# Mutations in a minibinder against a Ferrimonas balearica DUF3019 protein

The starting design was a three-helix minibinder of 79 residues, modelled against a DUF3019 domain-containing protein from Ferrimonas balearica.

Target sequence: MPWLFVLMLLALPVQADESGWLSEFQLRPSECLIPKLAPGCQVVIDFYWQLTQATTVCLYREDEKTPLYCSDNQEVRTRHRFELQQSTRFHLRLEQPPYPSAVRQFDLMRHLHHELRRRRKPPWSLT

Starting binder sequence: QDEYEENFKPFIRKALKYYLKNRKEYRENGEIDKEKLFEISDDLIEYYEYFMDRSKPEDEEKLKTLRILIKRIDKLLEQ

Predicted structure:
Amino acid sequence: MPWLFVLMLLALPVQADESGWLSEFQLRPSECLIPKLAPGCQVVIDFYWQLTQATTVCLYREDEKTPLYCSDNQEVRTRHRFELQQSTRFHLRLEQPPYPSAVRQFDLMRHLHHELRRRRKPPWSLT
Amino acid sequence: QDEYEENFKPFIRKALKYYLKNRKEYRENGEIDKEKLFEISDDLIEYYEYFMDRSKPEDEEKLKTLRILIKRIDKLLEQ
């Protein structure tokens, strides 16, 4: 069984440790629900984070090299508009070696309702 | 005075009961009432949009419940 321990260690070569530098990181909203055939959702995401101390962090979309926003403040709230076609990851990166990051995902969910029949009844009238 | 709030629990109970009934009928007999399931899905989506637009932290559990049920009904409809 010794090679199983080696595989477990190799399965965790990078540990996302947020507790030392990040107190809070949230997206609002963190999801959208659109019809299956819709091209995507337009959303304004309110990003909020609080650090354990004031330091330089940058916010990135996916693997993009240019950050969306950078700040030296301990508490940050910044709003950005997006047109998203799929679920999208956002990285908050501490801009000091070894450059640890926190990841939050905006979930884009699709539902089957592709045709709307206009109803004049409230939704709770299922009976 | 918020009719969405007042009616949410009885609505979700009925929607869940109807979903479970259709899931059972599908597993046992291959029968599904697609028109009714689409109607329920529309109502669930309207509730979801209402609580999303209202944007209150206390609604997070309701949104999760709605999302799960919408996805479950979509699975049945894709059969």

Binder helix 1 lay against target Pro123, Trp124 and Leu126. Helix 2 spanned the site from target Pro123 and Trp124 to the strand carrying Glu31 and Leu33, while helix 3 met target Glu31, Met109, His111 and Leu112. All structures and binding outcomes came from computational prediction rather than measurement. Each mutant of the binder was made from, and compared with, the current lead.

## R67E

Here R67E sharply lowered predicted binding. In helix 3, binder Arg67 had formed a salt bridge with target Glu31 and rested against Met109. The mutant could not be placed reliably, plausibly because the charge reversal set two carboxylates against each other.

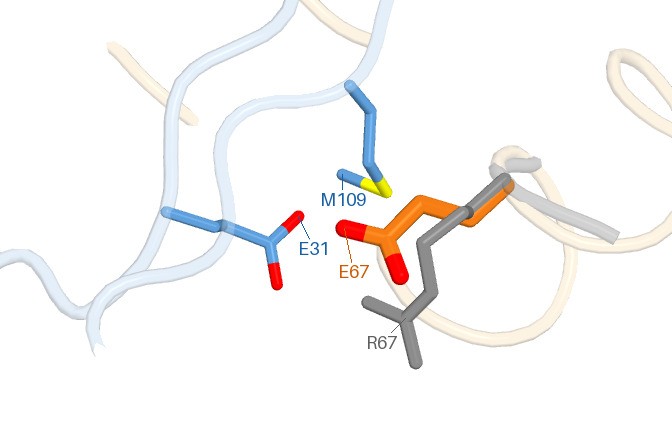
R67E laid onto the earlier pose near target Glu31 and Met109, with the old side chain gray, the new one orange and target residues blue. In every panel, a dashed line is a polar contact in that particular model; the text goes by what most predictions agree on, which may be fewer bonds.

## N7V

N7V was a large loss for predicted binding. Binder Asn7 in helix 1 had contacted target Trp124, and valine left the binding mode uncertain. Its branched, nonpolar side chain may have fitted poorly between the helix and the indole ring.

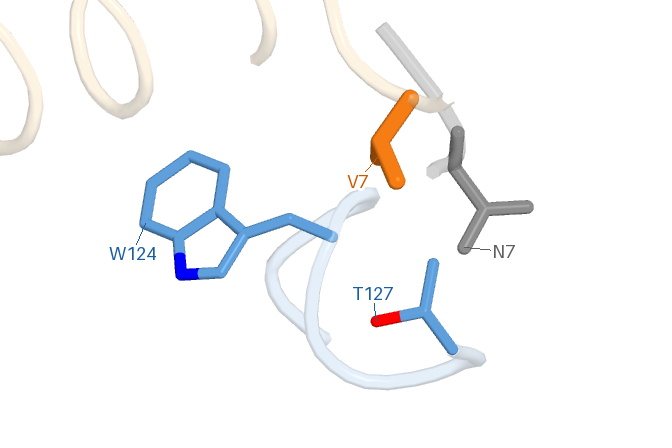
N7V with target Trp124 and Thr127.

## I70M

Predicted binding, given I70M, dropped. Binder Ile70 in helix 3 had only grazed target Leu33 and His111. The longer, more flexible methionine yielded no dependable pose, suggesting that extra reach was poorly accommodated.

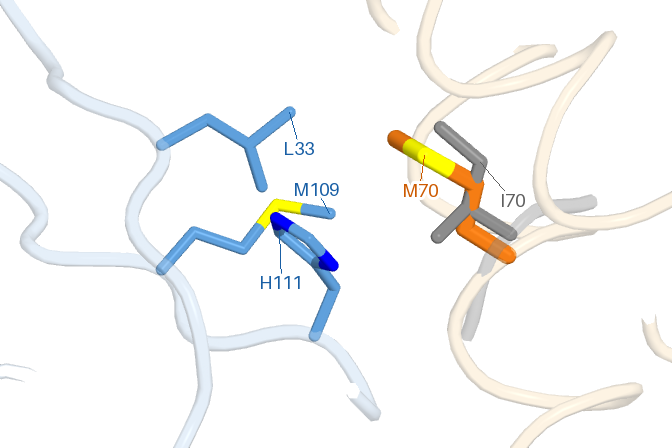
I70M with target Leu33, Met109 and His111.

## I70W

Here I70W lowered modelled binding. The light contact of binder Ile70 with target Leu33 and His111 again gave way to an uncertain placement. Together, the methionine and tryptophan results suggested a position suited to a compact side chain.

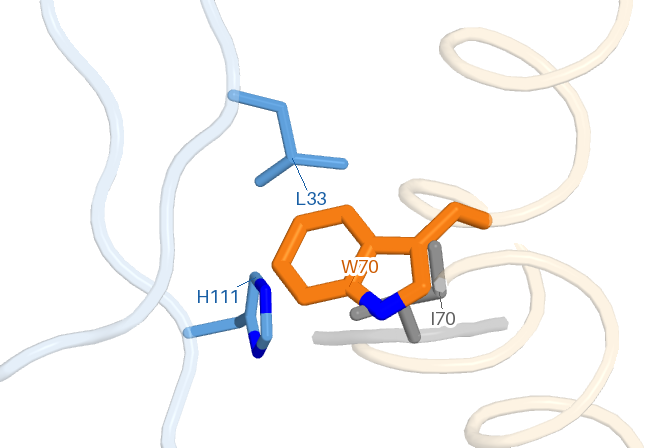
I70W with target Leu33 and His111.

## I40V

I40V was predicted to be binding-neutral. Binder Ile40 in helix 2 had skimmed target Leu126, whereas the smaller valine settled against it. The fuller contact brought no evident benefit, and the starting design remained the current lead.

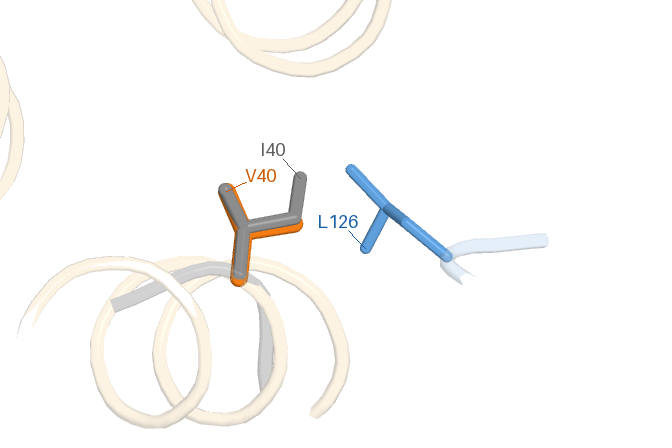
I40V with target Leu126.

## E3F/F38N/D43F

With E3F/F38N/D43F, computed binding dropped steeply. Binder Glu3 had contacted target Trp124, binder Phe38 had brushed target His113, and binder Asp43 had paired with target Arg119 while touching Pro123. No reliable complex emerged. Losing the salt bridge may have contributed, but the mutations were not separated.

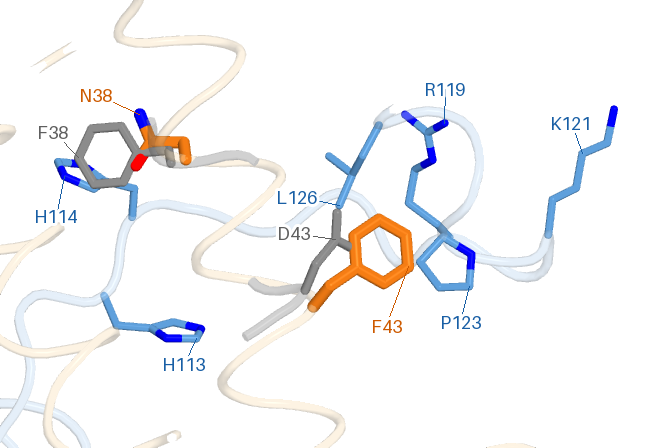
D43F and F38N with target His113, His114, Arg119 and Pro123.

## Y48K

Here Y48K greatly lowered predicted binding. Binder Tyr48 in helix 2 had hydrogen-bonded to target Glu31 and leaned on Leu33. Although lysine could in principle pair with glutamate, the pose became uncertain, implying that charge could not replace the ring and its hydroxyl.

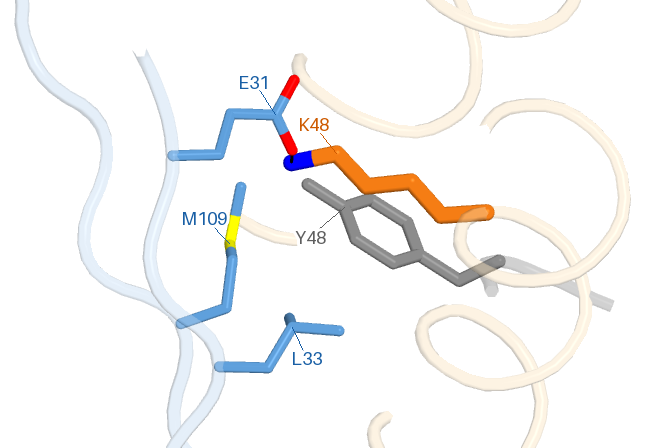
Y48K with target Glu31, Leu33 and Met109.

## S55N

S55N was a gain for predicted binding. In the binder loop between helices 2 and 3, Ser55 had scarcely reached target Arg28. The longer asparagine lay against it, probably extending the interface with a polar group suited to an arginine neighbour. This mutant became the current lead.

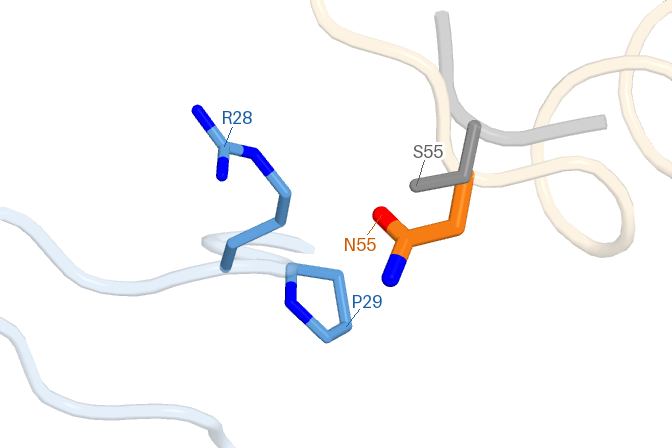
S55N with target Arg28 and Pro29.

## F38Y

Modelled binding, given F38Y, stayed about level. Binder Phe38 in helix 2 now rested on target His114, and tyrosine preserved that ring contact. Elsewhere, binder Tyr18 lost its contact with target Leu126. The mutation was not kept.

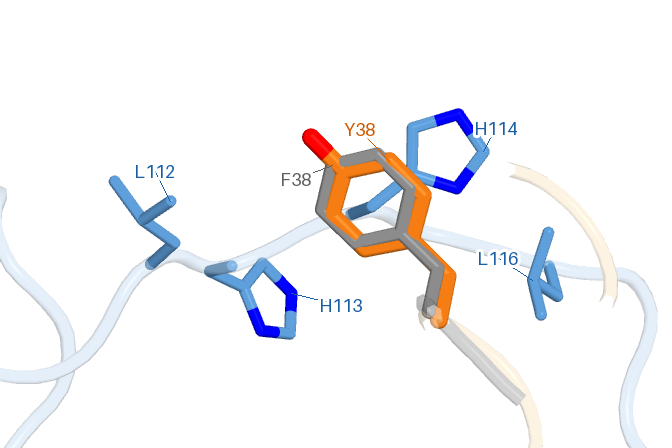
F38Y with target Leu112, His113, His114 and Leu116.

## F38Y/S41A/M52F

Here F38Y/S41A/M52F strongly lowered computed binding. Along binder helix 2, Phe38 had met target His114, Ser41 had lacked a steady partner, and Met52 had lain against target Pro29 and Glu31. The mutant had no trustworthy pose. Since F38Y alone had been neutral, S41A or M52F was the likelier cause.

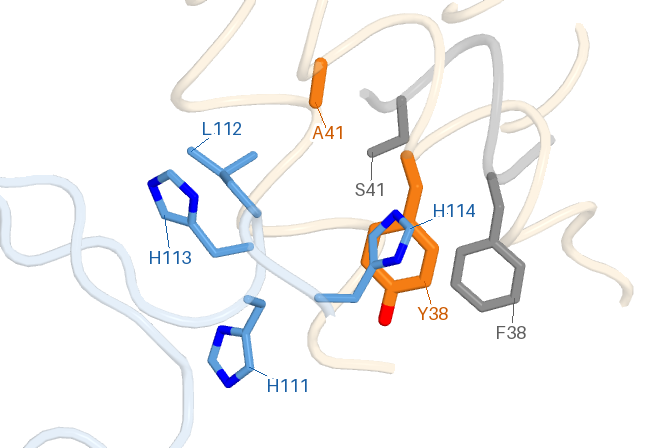
F38Y and S41A with target His111, Leu112, His113 and His114.

## L63Q/K71F

L63Q/K71F was a gain for modelled binding. Neither Leu63 nor Lys71 in binder helix 3 had consistently touched the target. Gln63 did not either, but Phe71 settled onto target Leu33 and Met109. Covering these nonpolar side chains with an aromatic ring was a plausible benefit, although neither mutation was tested alone. Both were carried forward.

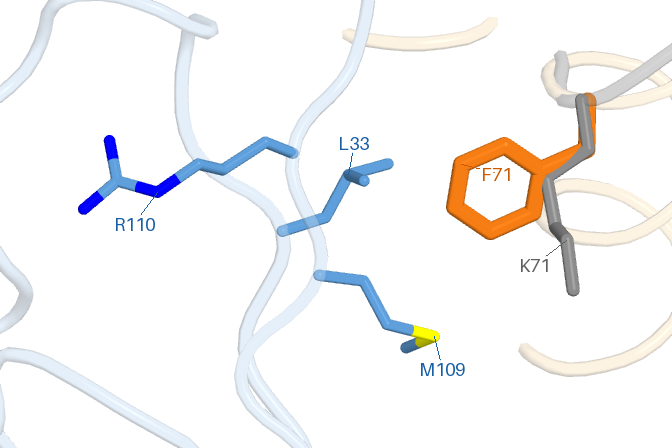
K71F with target Leu33, Met109 and Arg110.

## I40L

With I40L, predicted binding stayed roughly level. Leucine at binder position 40 made the same glancing contact with target Leu126 as isoleucine. Binder Lys36 lost a hydrogen bond to the backbone of target Thr127, and binder Glu78 lost contact with target Leu112, without evident net cost. The current lead was unchanged.

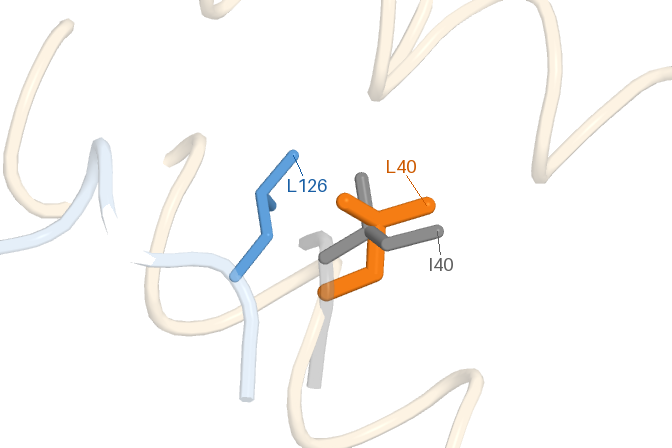
I40L with target Leu126.

## I68T

Here I68T raised predicted binding. Neither isoleucine nor the smaller, more polar threonine at this helix 3 position engaged the target steadily, so the contacts did not explain the gain. The mutant became the current lead.

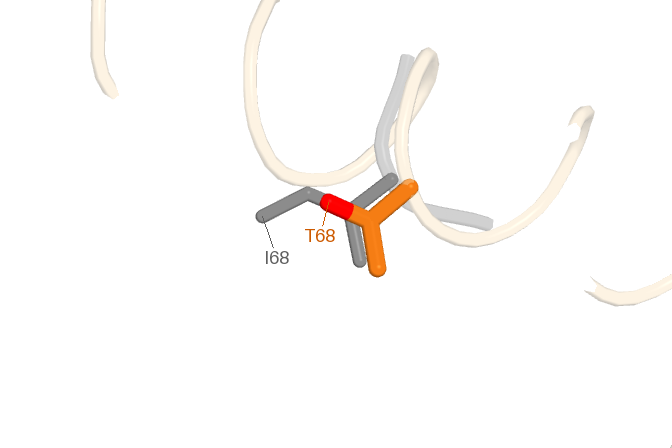
I68T, with no target residue close enough to be drawn.

## E46D/N55H

E46D/N55H was a large loss for computed binding. At binder position 46 in helix 2, the shorter aspartate kept the contact with target Pro123. Binder Asn55 had contacted target Arg28 and made a backbone hydrogen bond to it, whereas His55 met target Pro29 instead. Disengagement from Arg28 may have been responsible, though E46D could not be excluded.

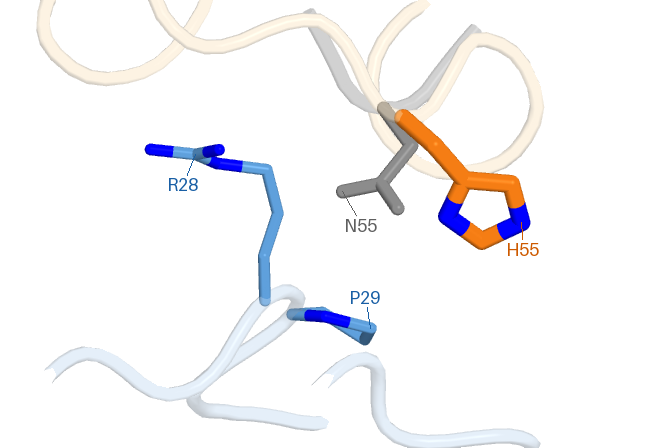
N55H with target Arg28 and Pro29.

## M52F

Predicted binding, given M52F, dropped sharply. Binder Met52 had lain against target Glu31, and phenylalanine left no well-defined complex. A rigid ring probably could not fit where flexible methionine did. This mutation could also have accounted for the loss with F38Y/S41A/M52F.

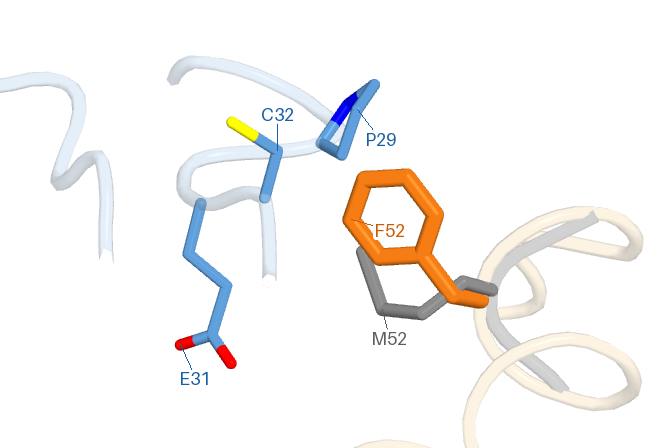
M52F laid onto the earlier pose, with target Pro29, Glu31 and Cys32.

## Y4L/D43V/D74V

Here Y4L/D43V/D74V greatly lowered modelled binding. Binder Tyr4 had covered target Pro123 and Trp124, binder Asp43 had touched target Pro123, and binder Asp74 had hydrogen-bonded to the backbone of target Leu112. The mutant's placement was unreliable. Removing an aromatic ring and two carboxylates may have weakened contacts on all three helices, but the individual effects were unresolved.

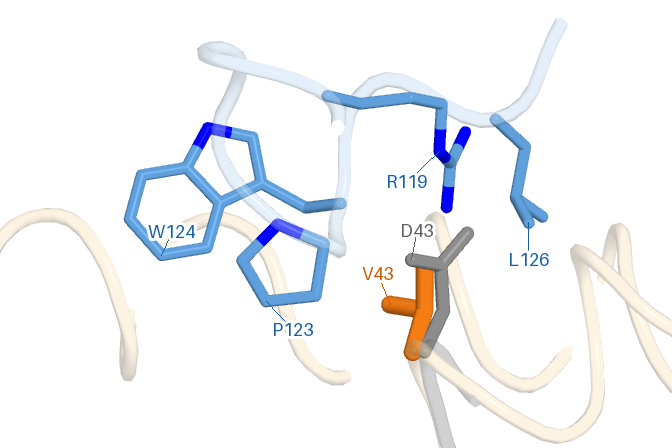
D43V laid onto the earlier pose, with target Arg119, Pro123, Trp124 and Leu126.

## D42S/I45V/I70V

D42S/I45V/I70V was a gain for predicted binding. In binder helix 2, Asp42 had grazed target His114, whereas Ser42 had no steady partner, and Val45 retained isoleucine's contact with target His111. In helix 3, the change to Val70 shifted that position's contact from target Leu33 to His111. Two compact valines may have accommodated the histidine better, although no mutation was isolated. All three were kept.

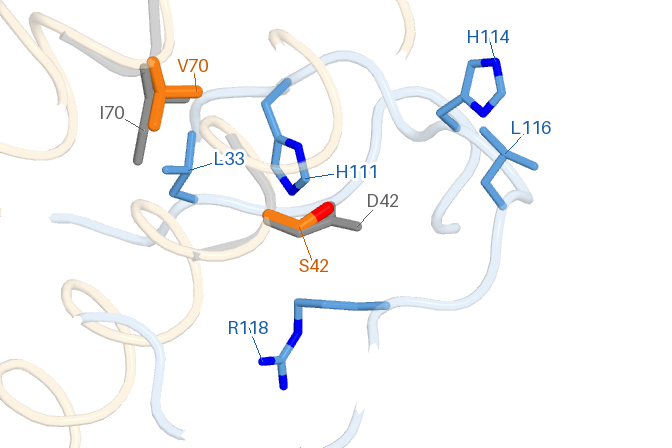
D42S and I70V with target Leu33, His111 and His114.

## The combined design, D42S/I45V/S55N/L63Q/I68T/I70V/K71F

This last mutant was the best design overall, with a confidently modelled interface and far better predicted binding than the starting design.

Final binder sequence: QDEYEENFKPFIRKALKYYLKNRKEYRENGEIDKEKLFEISSDLVEYYEYFMDRNKPEDEEKQKTLRTLVFRIDKLLEQ

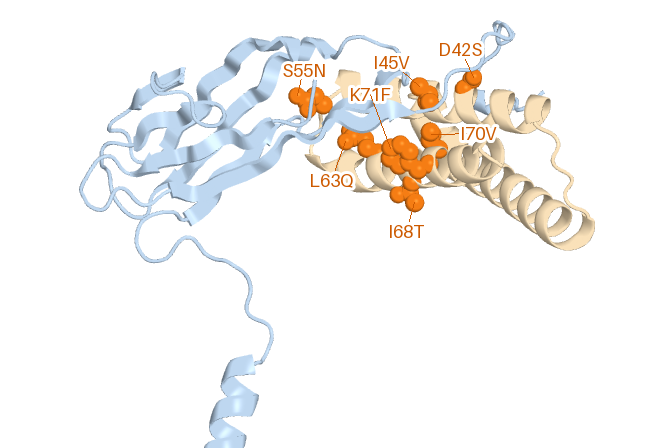
The whole final complex, with the target pale blue, the binder pale orange and side chains that differ from the start as orange spheres.

Around target Glu31, Leu33 and Met109, the predictions favored a binder offering both polar partners and nonpolar cover: Arg67 for the salt bridge, Tyr48 for its hydrogen bond and ring, and flexible Met52. Aromatic Phe71 on the binder, gained together with Gln63, added to this patch. Target His111 was met by compact aliphatic residues at binder positions 45 and 70, and the backbone of target Leu112 by binder Asp74.

Target Pro123, Trp124 and Leu126 were enclosed by the binder's aromatic Tyr4, Phe11 and Tyr47, alongside polar Asn7 and Asp43. Asparagine was favored at binder position 55 beside target Arg28, as was threonine at 68, for no evident structural reason. Binder positions 38 and 40 tolerated conservative exchanges.

The predictions disfavored charge reversal at binder position 67, lysine at 48, valine at 7, phenylalanine at 52, and long or bulky side chains at 70. Histidine at 55 and hydrophobic replacements for binder Asp43 or Asp74 also accompanied large predicted losses, but were seen only alongside other mutations.